The target is a NIPSNAP family containing protein from Nocardioides.

Target sequence: MQLRLRTYTLREGREAEFVERWNETLVPLRREVGFEVLGSWFSAATREFVWIVGWPGEGDYDAAEQAYYDSPLRAQVPWDAAEYVEAVDIRAVDDVFTAR

Starting binder sequence: HESLPEFVRRWAEDASTAELLRFRYAVRIARERGELPFSEEDADRIFEILDEAYARKAAQRPGGGNSRFV

Folding the sequences together gives this model.
Amino acid sequence: MQLRLRTYTLREGREAEFVERWNETLVPLRREVGFEVLGSWFSAATREFVWIVGWPGEGDYDAAEQAYYDSPLRAQVPWDAAEYVEAVDIRAVDDVFTAR
Amino acid sequence: HESLPEFVRRWAEDASTAELLRFRYAVRIARERGELPFSEEDADRIFEILDEAYARKAAQRPGGGNSRFV
Repeated sequence: MQLRLRTYTLREGREAEFVERWNETLVPLRREVGFEVLGSWFSAATREFVWIVGWPGEGDYDAAEQAYYDSPLRAQVPWDAAEYVEAVDIRAVDDVFTAR
Repeated sequence: HESLPEFVRRWAEDASTAELLRFRYAVRIARERGELPFSEEDADRIFEILDEAYARKAAQRPGGGNSRFV
């Protein structure tokens, strides 16, 4: 499964609202279009929201994500992550946990 | 002729919201690690330029849709 590790630095004072809105709207939307949400974490010391999303379907992750961004369903989300996030890092990662 | 901050300003005019935030993260991490490839003064100026570009794009964004990094 193709994975992306996403790290968002959240604006001070907007952290809890972002987490709530991400859980309520973005997670269901990602799942509806076929992505898996593997987990999410928050570092209070750095105000970083960390999560991992995967594409288990056919084809390239970037193509699937472009289709997701272009989806009419995105236009119905009543809020904009840009109001909550001041820095973004997104990396392709592999699952190397073999000692499960 | 063109300074690094002036180049970044020109690039930022056409950059997406996601590109602005990703570059901001990269500069912050490089500064935190003592690995900036340019002066602290240039880094301060670049942060100002990125914040201004971000605000301008937010004000001019067409209706609908969430930012293309989530």

All structures and outcomes here are computed predictions, untested by experiment.

What does Leu21Phe do to the binder? Leu21, in its second helix, packs against the target's Glu86, Ala87 and Val88 and forms a backbone hydrogen bond with Val88.

Result: The predicted effect is strongly negative, and no reliable binding mode emerges. A rigid ring may fit poorly so close to this target strand.

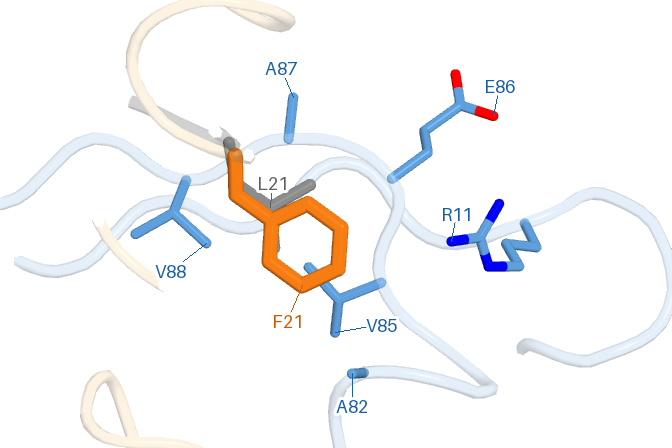
Leu21Phe near target Glu86, Ala87 and Val88, with the old side chain gray, the new one orange and target residues blue. Only one of the repeated predictions is pictured each time, with dashes for its possible hydrogen bonds; the discussion ignores those that don't recur across predictions.

What about Arg22Lys + Val70Thr? Binder Arg22 touches target Val88 and hydrogen-bonds to the Ile90 backbone. Val70, ending the binder's tail, nestles against target Tyr8, Leu26 and Ala81, its backbone bonded to Arg30 and Tyr68.

Result: The pair is predicted to be tolerated, without displacing the baseline. Lys22 packs on target Val88 and Ile90. Thr70, shaped much like valine, keeps the old contacts and adds a hydrogen bond to target Arg74.

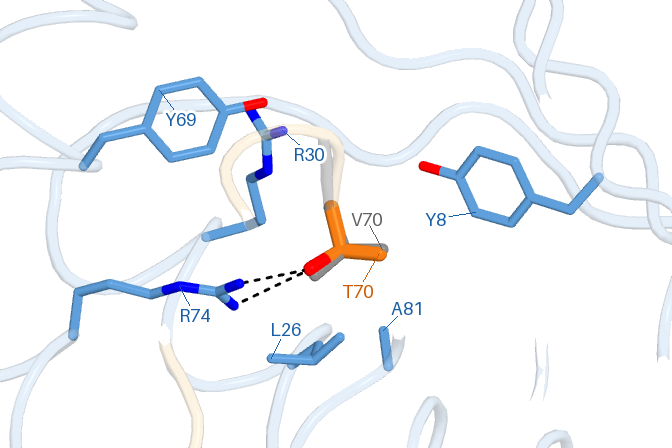
Val70Thr among target Tyr8, Leu26, Arg30, Arg74 and Ala81.

How does Tyr25Trp + Ser67Asn + Phe69Met fare? Binder Tyr25 lies along target Ala87 to Asp89, and Ser67 hydrogen-bonds to target Arg74 and Asp80. Binder Phe69 contacts target Tyr8, Ala81, Ala82, Val85 and Val88, with backbone bonds to Arg6 and Tyr8.

Result: The modelled interface deteriorates severely, leaving no dependable pose. Losing the ring from Phe69's hydrophobic pocket is one plausible cause among three.

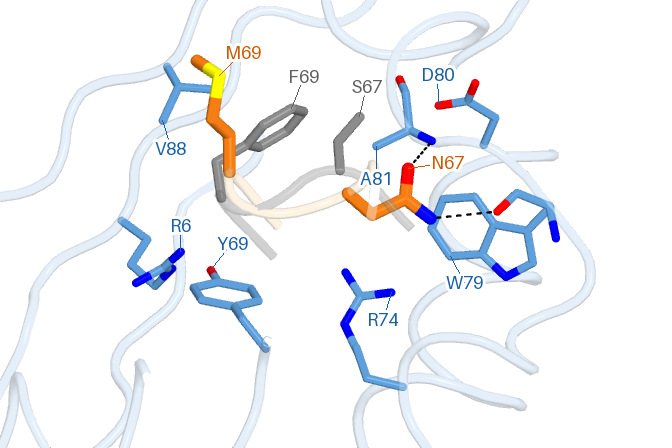
Phe69Met and Ser67Asn near target Arg6, Arg74, Asp80, Ala81 and Val88.

What happens with Arg22Tyr + Arg68Lys? Binder Arg22 reaches target Val88 and Ile90. In the tail, Arg68 packs on target Tyr69, bonds to its backbone and forms a salt bridge with Asp70.

Result: This mutant is predicted to be very damaging and cannot be placed with confidence. Lysine may not reproduce arginine's several simultaneous contacts, or tyrosine may be unsuitable at 22.

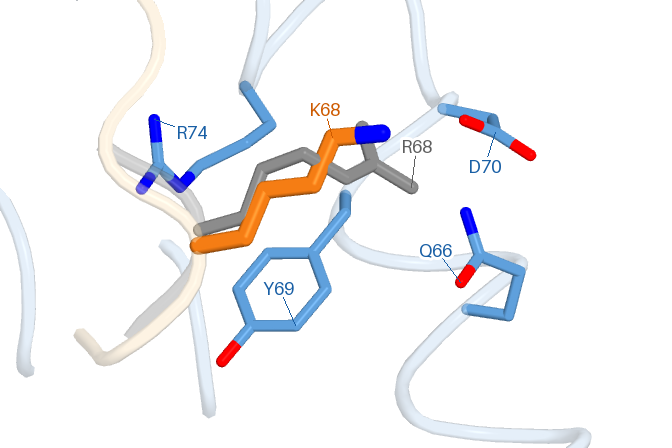
Arg68Lys beside target Gln66, Tyr69, Asp70 and Arg74.

What comes of Arg28Gln + Phe69Pro? Binder Arg28 hydrogen-bonds to target Thr9 and pairs with Glu48, while Phe69 occupies the pocket by target Tyr8.

Result: A large destabilization is predicted, with no trustworthy pose. Glutamine lacks the charge, and proline lacks both the aromatic ring and a backbone NH, so either could be responsible.

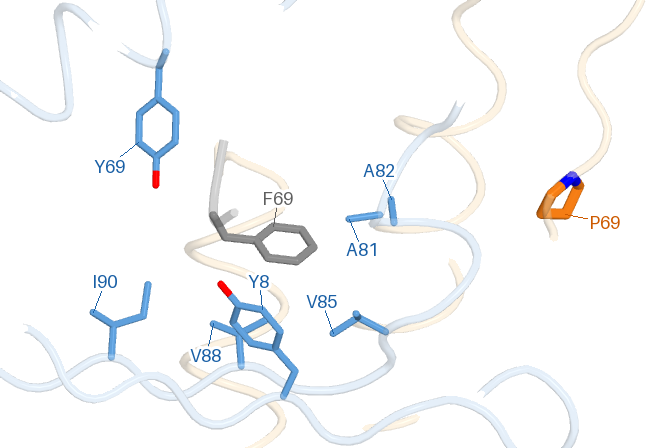
Phe69Pro, laid onto the earlier pose, among target Tyr8, Ala81, Ala82, Val85 and Val88.

And Arg22Lys alone? The binder's arginine rests on target Val88 and bonds to the Ile90 backbone.

Result: It is predicted to be harmless but no better, so the baseline stays. Lys22 keeps the Val88 contact without the hydrogen bond, suggesting that bond is dispensable. Binder Asn66 also picks up target Arg74.

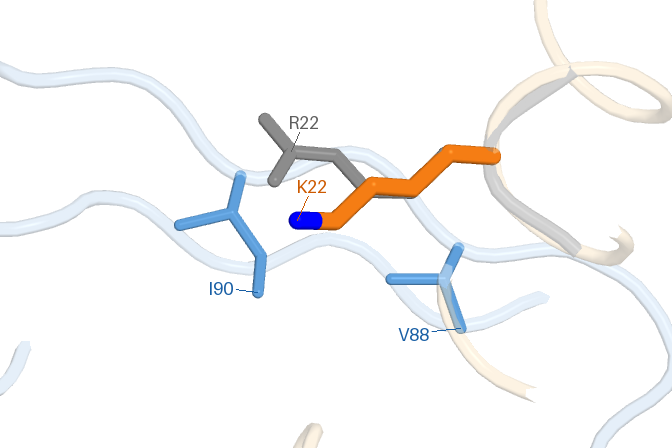
Arg22Lys beside target Val88 and Ile90.

What does Arg24Gln change? Arg24, in the binder's second helix, forms a salt bridge with target Glu86.

Result: The predicted effect is negative, and the binder's position becomes uncertain. Shorter, neutral glutamine probably cannot engage Glu86 as arginine does.

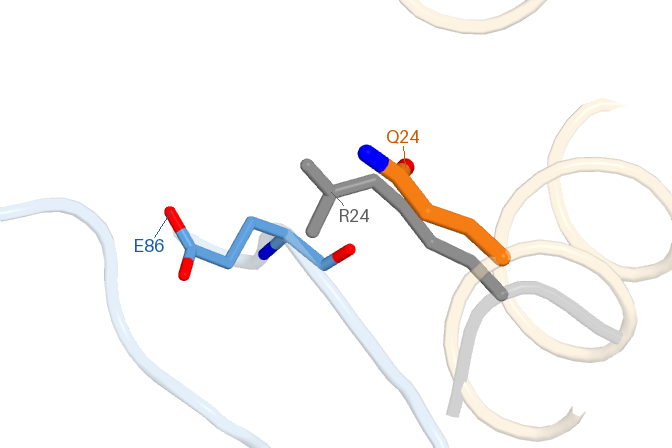
Arg24Gln beside target Glu86.

How does Tyr54Glu fare? Tyr54, in the binder's third helix, packs on target Ala82 and hydrogen-bonds to its backbone.

Result: The modelled interface improves, and this mutant becomes the baseline. Glu54 trades those contacts for a salt bridge with target Arg11, the likely source of the gain. Binder Arg24 switches from its salt bridge with target Glu86 to a bond with that residue's backbone.

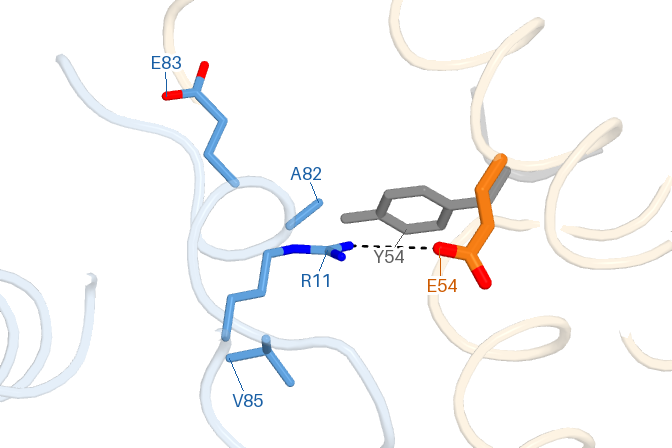
Tyr54Glu near target Arg11, Ala82, Glu83 and Val85.

What about Thr17Ser? Thr17, in the binder's second helix, only grazes target Ala82.

Result: The replacement is predicted to be harmful. Ser17 makes no lasting contact, and binder Arg24 and Glu54 lose their links to target Glu86 and Arg11. Threonine's methyl may help position the helix.

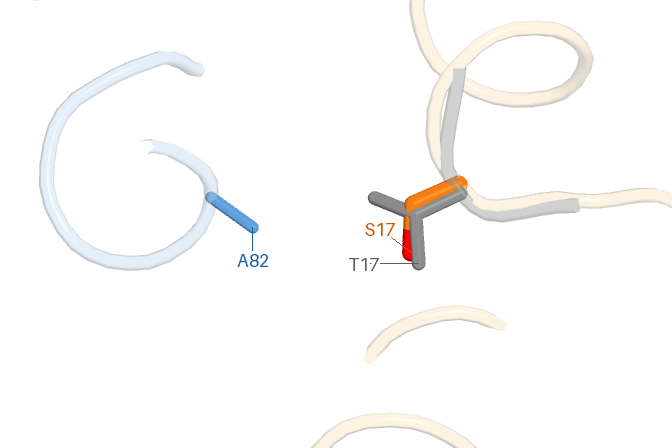
Thr17Ser near target Ala82.

What happens with Leu21Glu + Tyr25Leu? Binder Leu21 now covers target Val85 through Val88, and Tyr25 continues along to Asp89.

Result: The mutant is predicted to destabilize the complex greatly, and no convincing pose remains. A charge against this largely nonpolar stretch could be costly, as could losing the ring.

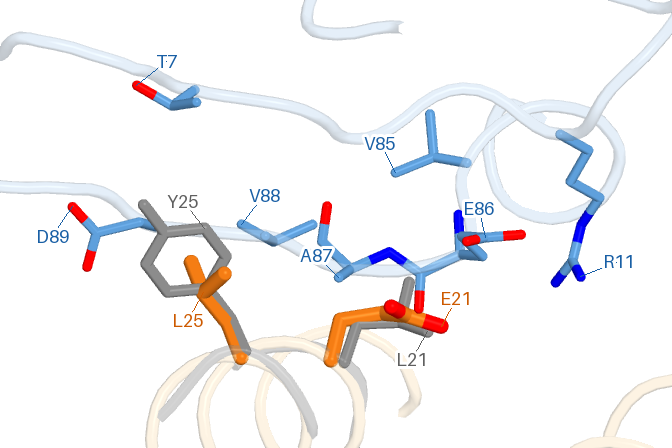
Leu21Glu and Tyr25Leu, laid onto the earlier pose, along target Val85 to Asp89.

What comes of Arg22Lys + Arg61Ala? Binder Arg22 contacts target Val88 and Ile90, and Arg61, in the tail, forms a salt bridge with target Asp80.

Result: The pair is predicted to be advantageous and is carried forward. Lys22 packs on target Val88 and Ile90, while Ala61 has no stable contact. Binder Leu21 loses target Val85, and Arg68 loses a bond to target Tyr69. Arg22Lys was neutral on the starting design, which hints at Arg61Ala, but the contacts do not explain the gain.

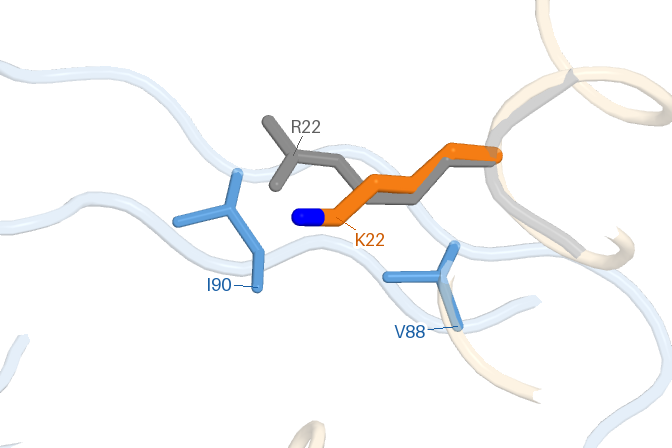
Arg22Lys next to target Val88 and Ile90.

How does Ile49Val + Val70Thr fare? Ile49, in the binder's third helix, has no regular target contact, while Val70 sits against target Tyr8, Leu26 and Ala81.

Result: The predicted effect is strongly negative. Thr70 keeps its neighbors and bonds to target Arg74, binder Asn66 gains target Tyr69 and Arg74, and Lys22 loses target Ile90. These shifts hardly account for the drop. Since Thr70 was tolerated earlier, Val49 may weaken the binder's own packing.

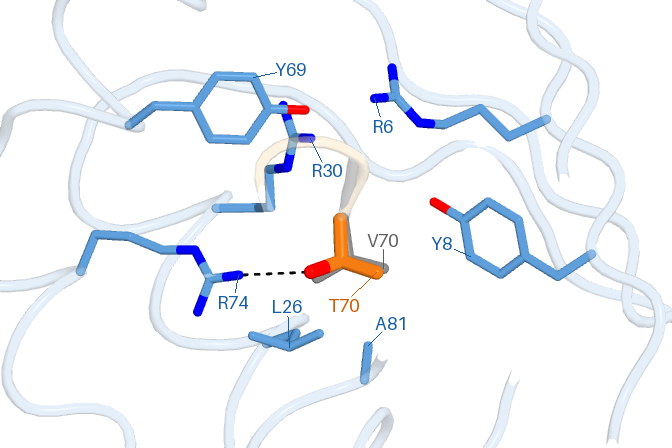
Val70Thr near target Arg6, Tyr8, Leu26, Arg30 and Arg74.

What about Thr17Ser + Arg28Thr + Ser67Thr? Binder Thr17 brushes target Ala82, and Arg28 holds target Thr9 and Glu48. Binder Ser67 now bonds to target Arg74 and packs on Ala81.

Result: The combination is predicted to be highly damaging, with no settled pose. Ser17 was already unfavorable alone, and losing Arg28's salt bridge may add to that.

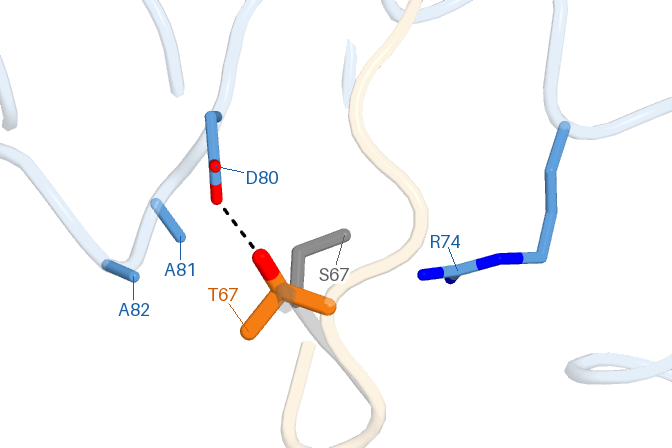
Ser67Thr near target Arg74, Asp80, Ala81 and Ala82.

What does Leu21Glu + Tyr25Leu + Asn66His do? Binder Leu21 and Tyr25 line target Glu86 to Asp89, while Asn66 lightly touches target Asp80 and Ala82.

Result: The modelled interface deteriorates sharply, again without a credible pose. The first two replacements did the same without His66, so little can be learned about histidine.

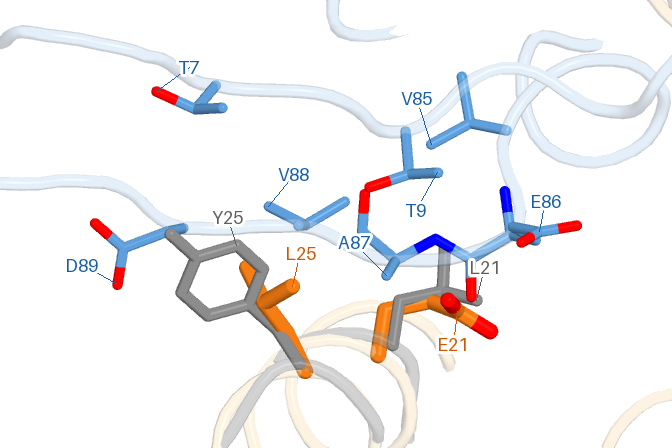
Leu21Glu and Tyr25Leu, laid onto the earlier pose, near target Thr7, Thr9 and Val85 to Asp89.

What happens with Phe23Leu + Val70Thr? Phe23, in the binder's second helix, makes no consistent target contact, and Val70 packs by target Tyr8 and Leu26.

Result: The mutant is predicted to be very harmful and finds no reliable placement. Phe23 may support the binder's fold, though Thr70 could also suit this baseline less well than the starting design.

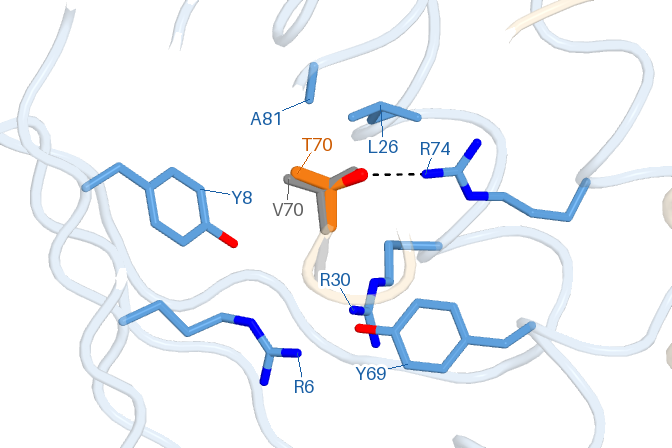
Val70Thr surrounded by target Tyr8, Leu26, Arg30, Tyr69 and Ala81.

How does Leu21Met + Gly64Asn + Ser67Ala fare? Binder Leu21 packs on target Glu86 to Val88, Gly64 skims target Asp80, and Ser67 contacts target Arg74 and Ala81.

Result: The mutant is predicted to stabilize the complex and becomes the baseline. Flexible Met21 extends its reach to target Ala82 and Val85. Asn64 bonds to the backbones of target Arg74, Ala75 and Val77 and packs on Asp80. Ala67 retains the backbone bond to Arg74 and the Ala81 contact, and binder Arg24 gains target Ala87. Broader packing and a better-anchored tail may both contribute, but no replacement is isolated.

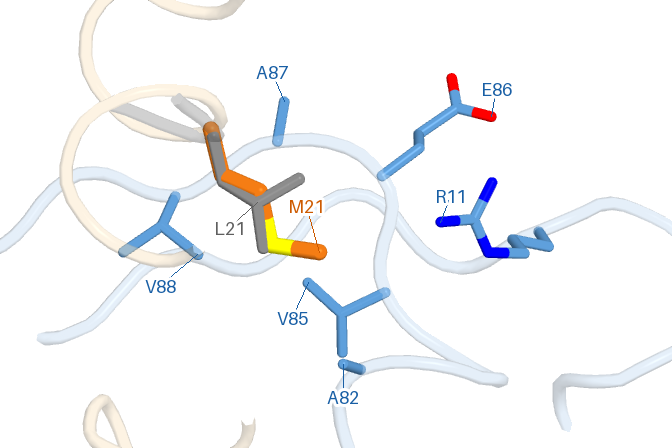
Leu21Met near target Ala82 and Val85 to Val88.

The best design overall carries Leu21Met + Arg22Lys + Tyr54Glu + Arg61Ala + Gly64Asn + Ser67Ala. Its interface is confidently modelled and predicted to be far better than the starting one.

Final binder sequence: HESLPEFVRRWAEDASTAELMKFRYAVRIARERGELPFSEEDADRIFEILDEAEARKAAQAPGNGNARFV

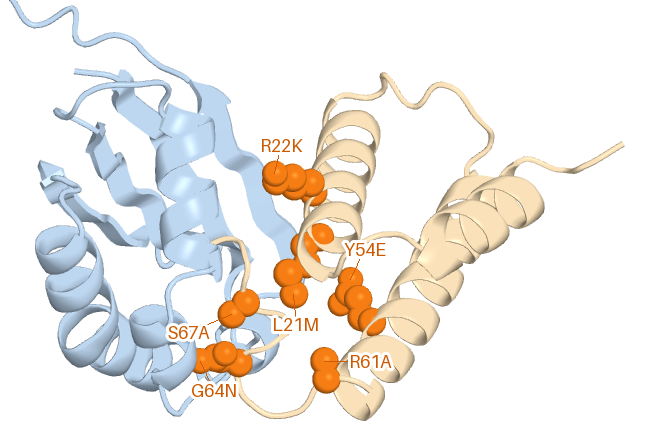
The final complex, with the target pale blue, the binder pale orange and side chains that differ from the start as orange spheres.

What does this target want from a binder? The predictions favor a helix along the target's Val85 to Ile90 stretch. It should carry a flexible hydrophobic residue at binder position 21 (methionine or leucine), lysine or arginine at 22, and tyrosine at 25. Around it, they favor binder Arg24 facing target Glu86, Arg28 facing Thr9 and Glu48, and Glu54 facing Arg11.

In the binder's tail, the favored arrangement has Asn64 bonding to the target backbone, a small residue at 67, and Arg68 against target Tyr69 and Asp70. Phe69 and Val70 fill the hydrophobic sites around target Tyr8, while Arg61's salt bridge appears unnecessary.

The predictions argue against phenylalanine at binder position 21, glutamine at 24 and serine at 17. With less certainty, because these were tried only in combinations, they disfavor a negative charge at 21, replacing Tyr25, Arg28, Arg68 or Phe69, and shrinking Phe23 or Ile49, even though those two make no steady contact with the target.